# Shaping an antibody against a Brevundimonas dehydratase

The target is hydroxymyristoyl-ACP dehydratase from an unclassified Brevundimonas, possibly just one domain of it.

Target sequence: MKPALSVPLDHPALPGHFPGNPLVPGVMILDLLADDWRELSPDRPLRGIRKAKFQRMLAPGEKLSVEWAEIRDDKVSFRAFVGDEILATGQFALA

Starting antibody Fv: VH: EVKLVESGGGLVKPGGSLKLSCAASGFTFSKYNMSWVRQSPEKRLEWVAEVFKSPGLLYYPDTVTGRFTISRDNAKNILYLEMSSLRSEDTAMYYCTRMGYDFSTGKLTAYWGQGTLVTVSA VL: DILLTQSPASLSASVGETVTITCRASENVFSALAWYQQKQGKSPQLLVYNANSLAEGVPSRFSGSGSDTQFSLKINTLQPEDFGTYYCQHYLDLPATFGGGTKLEIK

Computed backbone of the complex, before any changes:
Amino acid sequence: MKPALSVPLDHPALPGHFPGNPLVPGVMILDLLADDWRELSPDRPLRGIRKAKFQRMLAPGEKLSVEWAEIRDDKVSFRAFVGDEILATGQFALA
Amino acid sequence: EVKLVESGGGLVKPGGSLKLSCAASGFTFSKYNMSWVRQSPEKRLEWVAEVFKSPGLLYYPDTVTGRFTISRDNAKNILYLEMSSLRSEDTAMYYCTRMGYDFSTGKLTAYWGQGTLVTVSA
Amino acid sequence: DILLTQSPASLSASVGETVTITCRASENVFSALAWYQQKQGKSPQLLVYNANSLAEGVPSRFSGSGSDTQFSLKINTLQPEDFGTYYCQHYLDLPATFGGGTKLEIK
């Protein structure tokens, strides 16, 4: 089972739970994905972000799941989801 | 009070190199992503490098990839930008920035230094 | 890269007037949009974030609106200190990009 990633509603990086668009910043999502990669593949450290594209924003409390592709040419691609809905795609460079 | 002070700008010939520094104070430096933003003589703003708080994460747009290197020293609270193979279009005011969520206030914030001028001219 | 197009490029207005500056994104940026003010000889200063939230210490005569691809900054009752250049910026994808700026001259 793929571990669910989420940002709690009371996280200090989020401006609250008021009506409107209380959205998780994209850079915070990339930090979560980087942490997941480090847990999964500690022998392959990250060197940088090659690209990231967001198809929607993440609301506080929503569960993020990630699919990691095969490592190729010292890079790893990801697809991030909320349920079945794609949220982001991108690629990390590996050291 | 957050304070960002850039240094290391100057006049350099095309093909040359410079290393910029940004001294940071007033916040826990290691907990924030840091960036360099430049402003051209035509007043265009361009984000040119970011170093994440997450170890090993860097990002560069295509305009500077392979020529610029961002780094940070969390022990000294200094952000760096090493620039090589400089071109006339790299002439700009270079600002050190901390843009994002301020954990101490709970608000999205942006802090900019005063900038350091880099002039690339024959 | 997401391109931000500001309109107008320049604007002249009198003290006491109300002006609106627009920013169009080439792709959906949701609410991940900020507005900055840059006064002559100074670094940019944050005015608005998340499209419509005022930054700390910003006068209430400033307001942001819009979402997705269309955004506006409104300045009610212009003051002499509002002279300068205004930039929109998205922070959704990498890289973050800026609009070309709107120069506001007050007569």

The site spans a helical stretch around Val27 and Asp31, strands carrying Ile49 and Phe54, and neighbouring loops. Binder residues are marked heavy or light; unmarked residues are the target's. Numbering runs sequentially along each chain, without an antibody scheme.

Every structure and binding outcome here is computed, and none is measured. Each round applies swaps to the parent, the best design so far.

## Round 1

Is the light S31Y variant going to bind the target worse? No, the prediction is about equal, so the parent stays. Light Ser31 only grazes target Asn21 and Leu23, and tyrosine grazes just Asn21. The larger ring apparently finds little to hold.

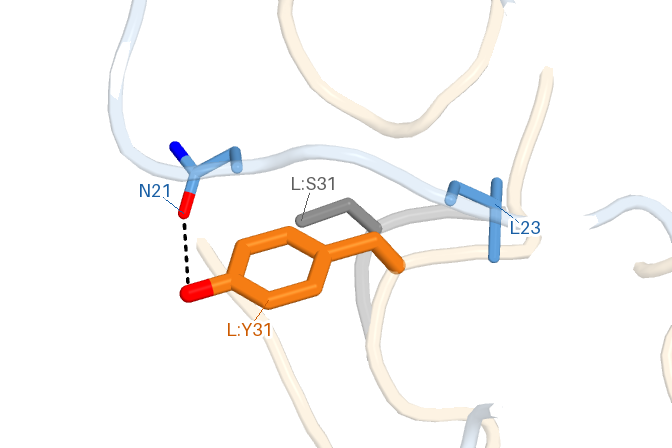
Light S31Y beside Asn21 and Leu23, with the old side chain gray, the new one orange and target residues blue. Each close-up shows one of several predicted models, with close polar atoms joined by dashes; the discussion ignores those that don't recur across predictions.

## Round 2

Could heavy F103L with light L92F weaken the interaction? Unlikely; the pair is predicted to strengthen it and becomes the parent. In CDR-H3, heavy Phe103 lies against target His11 and Ala13, whereas leucine reaches Ala13, Val24 and Met28, a nonpolar patch suited to it. In CDR-L3, light Phe92 keeps the leucine's contacts with Phe54 and Met57 and adds Arg56. Either swap could supply the gain.

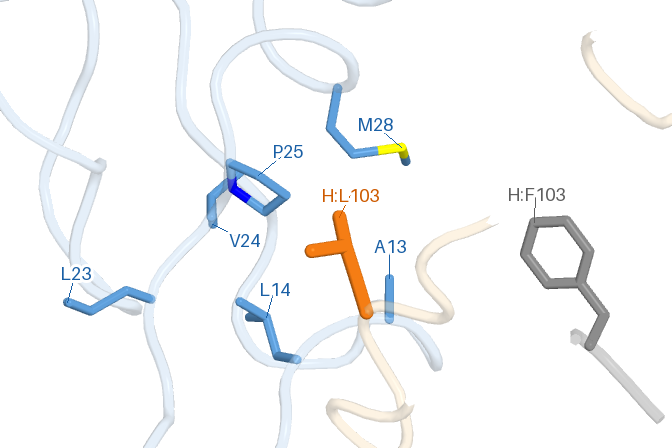
Heavy F103L near Ala13, Val24 and Met28, with the old binder laid onto the new pose.

## Round 3

After light S31N and light F92T, does the binder bind more or less avidly? Less avidly, the prediction suggests, and both are dropped. Light Asn31 loses the serine's hydrogen bond to target Asn21. Light Thr92 merely brushes Phe54 and Met57, where the ring made firm contact. A small polar side chain probably underfills that surface, though the swaps are not separated.

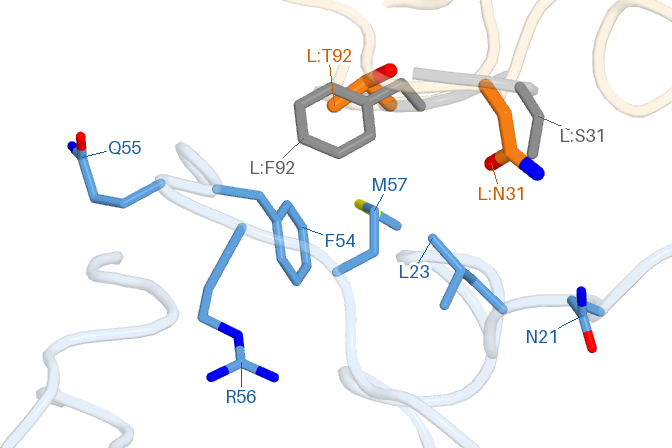
Light F92T and S31N with Asn21, Leu23, Phe54, Arg56 and Met57.

## Round 4

Would you expect heavy F52W with heavy G56P to help engagement? No, they are expected to hinder it, so the parent stands. In CDR-H2, heavy Trp52 keeps target Val27, Leu30 and Ile49 and adds Asp31, but heavy Pro56 loses the glycine's backbone hydrogen bond with Gly48. The pose shifts, and heavy Leu103 leaves Met28. Extra bulk or proline's rigidity may be responsible.

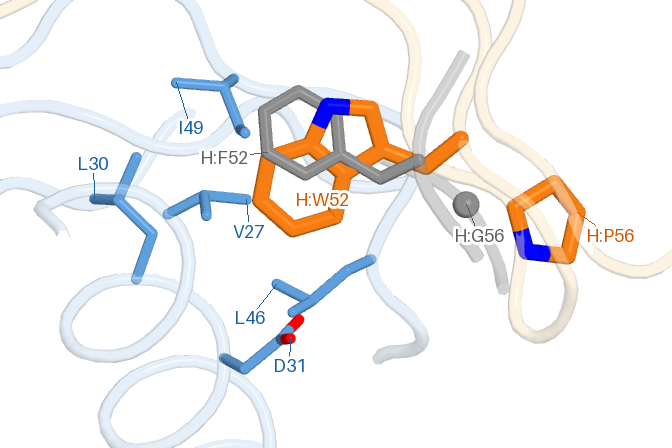
Heavy F52W and G56P near Val27, Leu30, Asp31 and Ile49.

## Round 5

Are heavy L58V, heavy S104R and light D93E likely to harm binding? No, the trio is predicted to be beneficial and becomes the parent. Heavy Val58 keeps the backbone hydrogen bond with target Ile49 and adds Arg47. The longer light Glu93 retains the aspartate's salt bridge to Lys53 and bond to Phe54's backbone, while also resting against Phe54. Heavy Arg104 has no lasting contact, where serine skimmed Pro12 and Ala13. The first two changes offer plausible explanations, but neither is isolated.

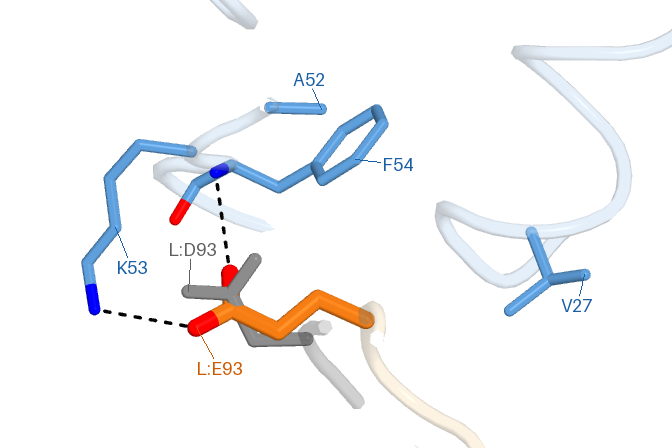
Light D93E beside Val27, Ala52, Lys53 and Phe54.

## Round 6

Is the heavy T105S variant going to bind worse? No, about equally in the prediction, and the parent is kept. Heavy Thr105 only skims target Phe18 and Pro22, and serine makes no consistent contact. The lost methyl group seems dispensable.

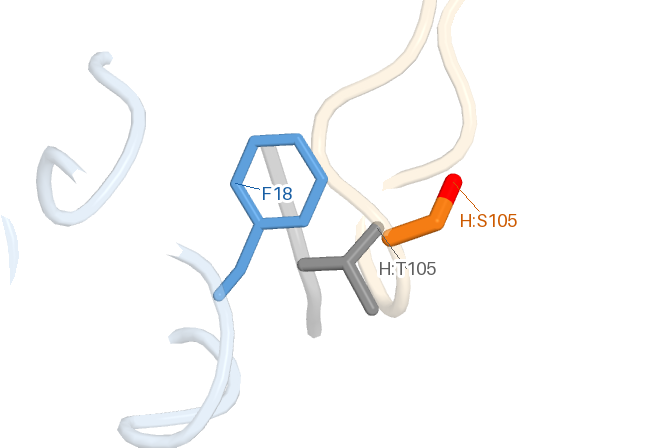
Heavy T105S near Phe18.

## Round 7

Could heavy V58S with light E93D weaken the interaction? Yes, the pair is predicted to weaken it and is set aside. Heavy Ser58 bonds to target Ile49's backbone but loses Arg47, perhaps because serine favors an extended strand less than valine does. Light Asp93 keeps the glutamate's contacts. Elsewhere, heavy Asn33 loses its hydrogen bond to Asp31 as heavy Ser54 gains one, so the cause remains uncertain.

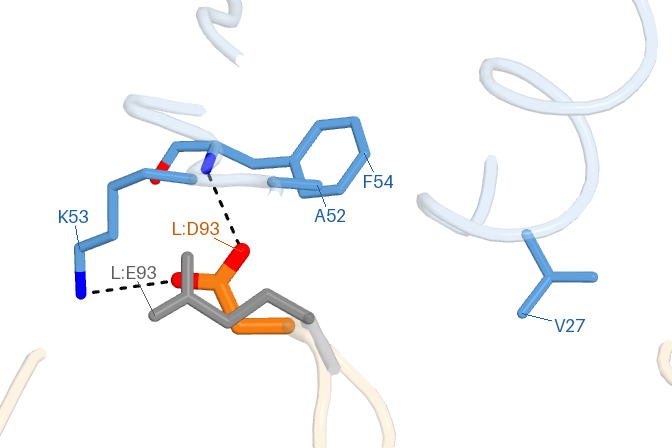
Light E93D with Val27, Ala52, Lys53 and Phe54.

## Round 8

After heavy Y101F, does the binder bind more or less avidly? Apparently neither; predicted binding is about unchanged, and tyrosine stays. Both rings lie against target Leu23, Pro25 and Met28, but phenylalanine cannot hydrogen-bond to Leu23's backbone. The ring therefore seems to matter more than the hydroxyl.

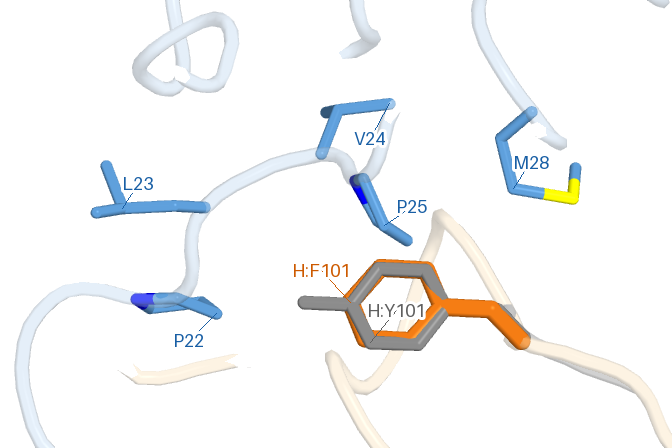
Heavy Y101F against Leu23, Pro25 and Met28.

## Round 9

Would you expect heavy L57R, heavy T105G and light S31D to help engagement? No, they are predicted to hinder it severely and are discarded. The variant has no reliable pose, so its contacts are unknown. In the parent, heavy Leu57 nestles among target Leu46, Gly48, Ile49 and Phe92, while the other two positions make only glancing contact. Placing a charge in that hydrophobic patch is the leading suspect.

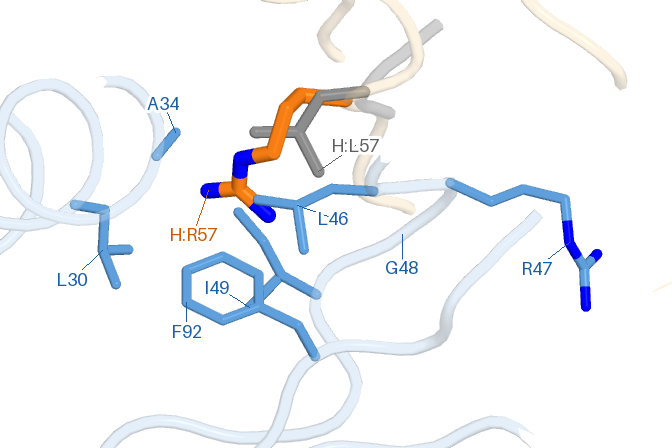
Heavy L57R near Leu46, Gly48, Ile49 and Phe92, with the variant laid onto the parent's pose.

## Round 10

Are heavy M99F and heavy T105S likely to harm binding? No, they are predicted to be neutral, leaving the parent in place. Neither heavy Met99 nor its replacement holds the target, and heavy Ser105 again gives up only faint contacts.

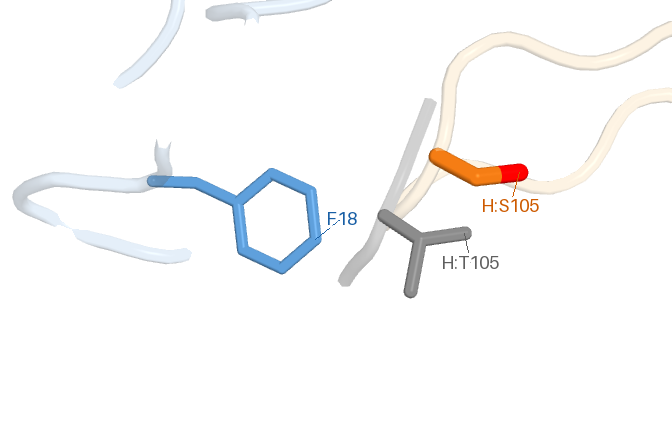
Heavy T105S beside Phe18.

## Round 11

Is the light A96R variant going to bind worse? No, it is predicted to bind better and becomes the parent. Light Ala96 has no regular target contact, and arginine only brushes Val27. However, light Phe92 gains a backbone hydrogen bond with Val27. The benefit may be indirect, through the positioning of CDR-L3.

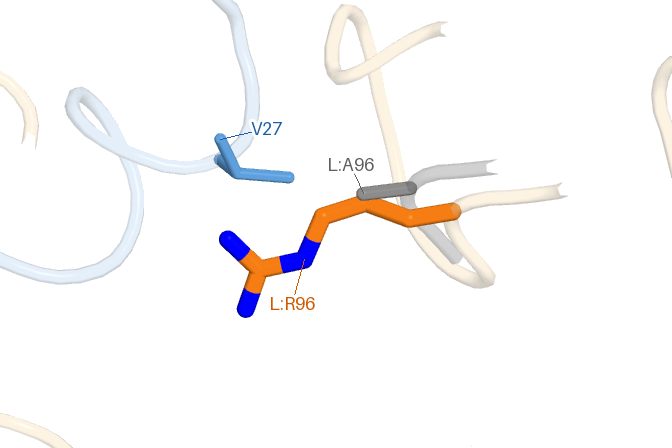
Light A96R near Val27.

## Round 12

Could heavy P55K, heavy V58E and light A32Y weaken the interaction? Yes, the predicted loss is large, and none is kept. Light Tyr32 spreads across target Leu23, Val24, Pro25 and Met57, far beyond alanine's reach, and heavy Lys55 gains a backbone hydrogen bond to Arg38. Yet the pose shifts, heavy Glu58 loses the bond with Arg47, and light Phe92 loses its bond with Val27. The new contacts may come at the expense of the overall fit.

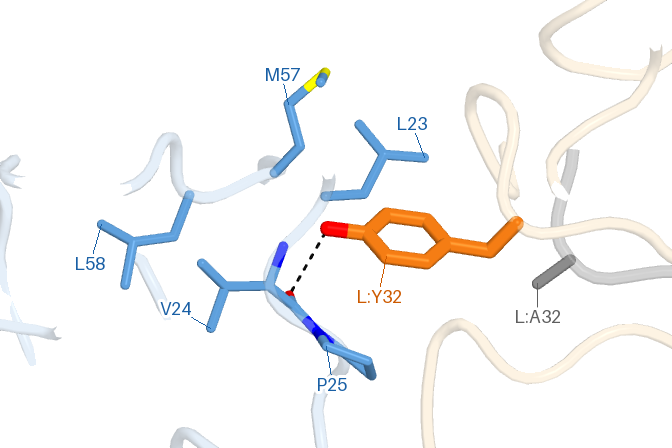
Light A32Y among Leu23, Val24, Pro25 and Met57.

## Round 13

After heavy S54G, G56S and L57S, does the binder bind more or less avidly? Much less avidly, by prediction, so the parent remains. Heavy Gly54 loses a faint contact with target Ala34, and heavy Ser56, like glycine, grazes Leu46 and Arg47. Heavy Ser57 lets go of Phe92 and only skims Leu46 and Gly48. Lost hydrophobic contact is a likely contributor, and the light Phe92 bond with Val27 also disappears.

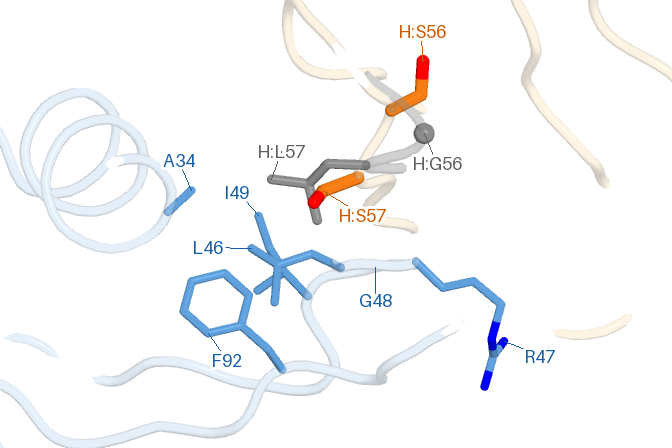
Heavy L57S and G56S near Leu46, Arg47, Gly48 and Phe92.

## Round 14

Would you expect heavy G56D, Y59R and R104L to help engagement? No, a large drop is predicted, and all are rejected. Heavy Asp56 makes only glancing contacts, and heavy Arg59 rests on target Ile49 as tyrosine does. Heavy Leu104 loosens the hold that arginine now has on Ala13. Light Phe92 loses its bond with Val27, and light Leu94 leaves Leu30. These contacts do not single out a cause.

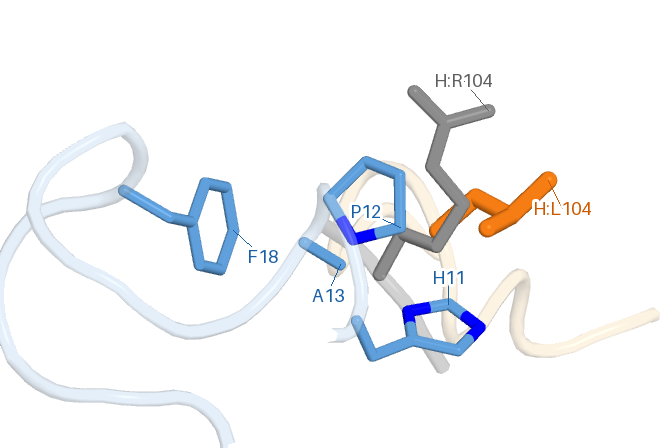
Heavy R104L near His11, Pro12, Ala13 and Phe18.

## Round 15

Are heavy G56M and light F30T likely to harm binding? Yes, the predicted harm is severe, and the parent stays. No dependable pose emerges. In the parent, light Phe30 in CDR-L1 covers target Gln55, Arg56 and Met57, a span probably too broad for threonine. Methionine may also strain CDR-H2 where glycine allows flexibility.

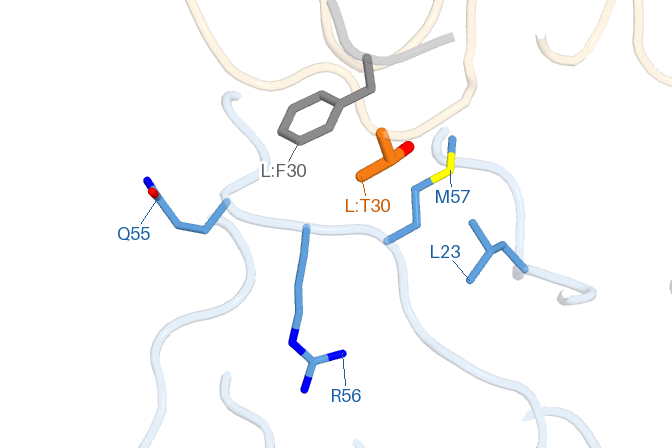
Light F30T with Leu23, Gln55, Arg56 and Met57.

## What this target wants

The best design comes from round 11, carrying heavy L58V, F103L and S104R with light L92F, D93E and A96R. It is predicted to bind far better than the start, with a confidently modelled interface.

Final sequences: VH: EVKLVESGGGLVKPGGSLKLSCAASGFTFSKYNMSWVRQSPEKRLEWVAEVFKSPGLVYYPDTVTGRFTISRDNAKNILYLEMSSLRSEDTAMYYCTRMGYDLRTGKLTAYWGQGTLVTVSA VL: DILLTQSPASLSASVGETVTITCRASENVFSALAWYQQKQGKSPQLLVYNANSLAEGVPSRFSGSGSDTQFSLKINTLQPEDFGTYYCQHYFELPRTFGGGTKLEIK

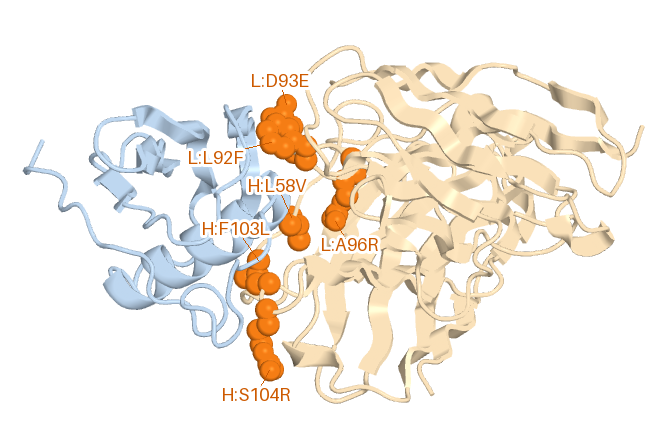
The final complex, with the target pale blue, the binder pale orange and side chains changed from the start as orange spheres.

The predictions favor nonpolar anchors: heavy Leu57 against target Leu46 and Phe92, heavy Leu103 against Val24 and Met28, and light Leu94 against Val27 and Leu30. Aromatic rings suit heavy 52 and 59 by Ile49, heavy 101 over Pro25, and light 30 and 92 around Met57.

Complementary charges accompany them, with heavy Lys53 meeting Asp31, and light Glu27 and Glu93 meeting Lys53. Heavy Val58 and light Phe92 supply backbone hydrogen bonds, the latter apparently helped by light Arg96.

The predictions argue against polar or charged residues at heavy 57, small ones at light 30 or 92, and replacing heavy Gly56 or Val58, although those swaps all come bundled with others. Extra contacts seem a poor trade when they displace the pose.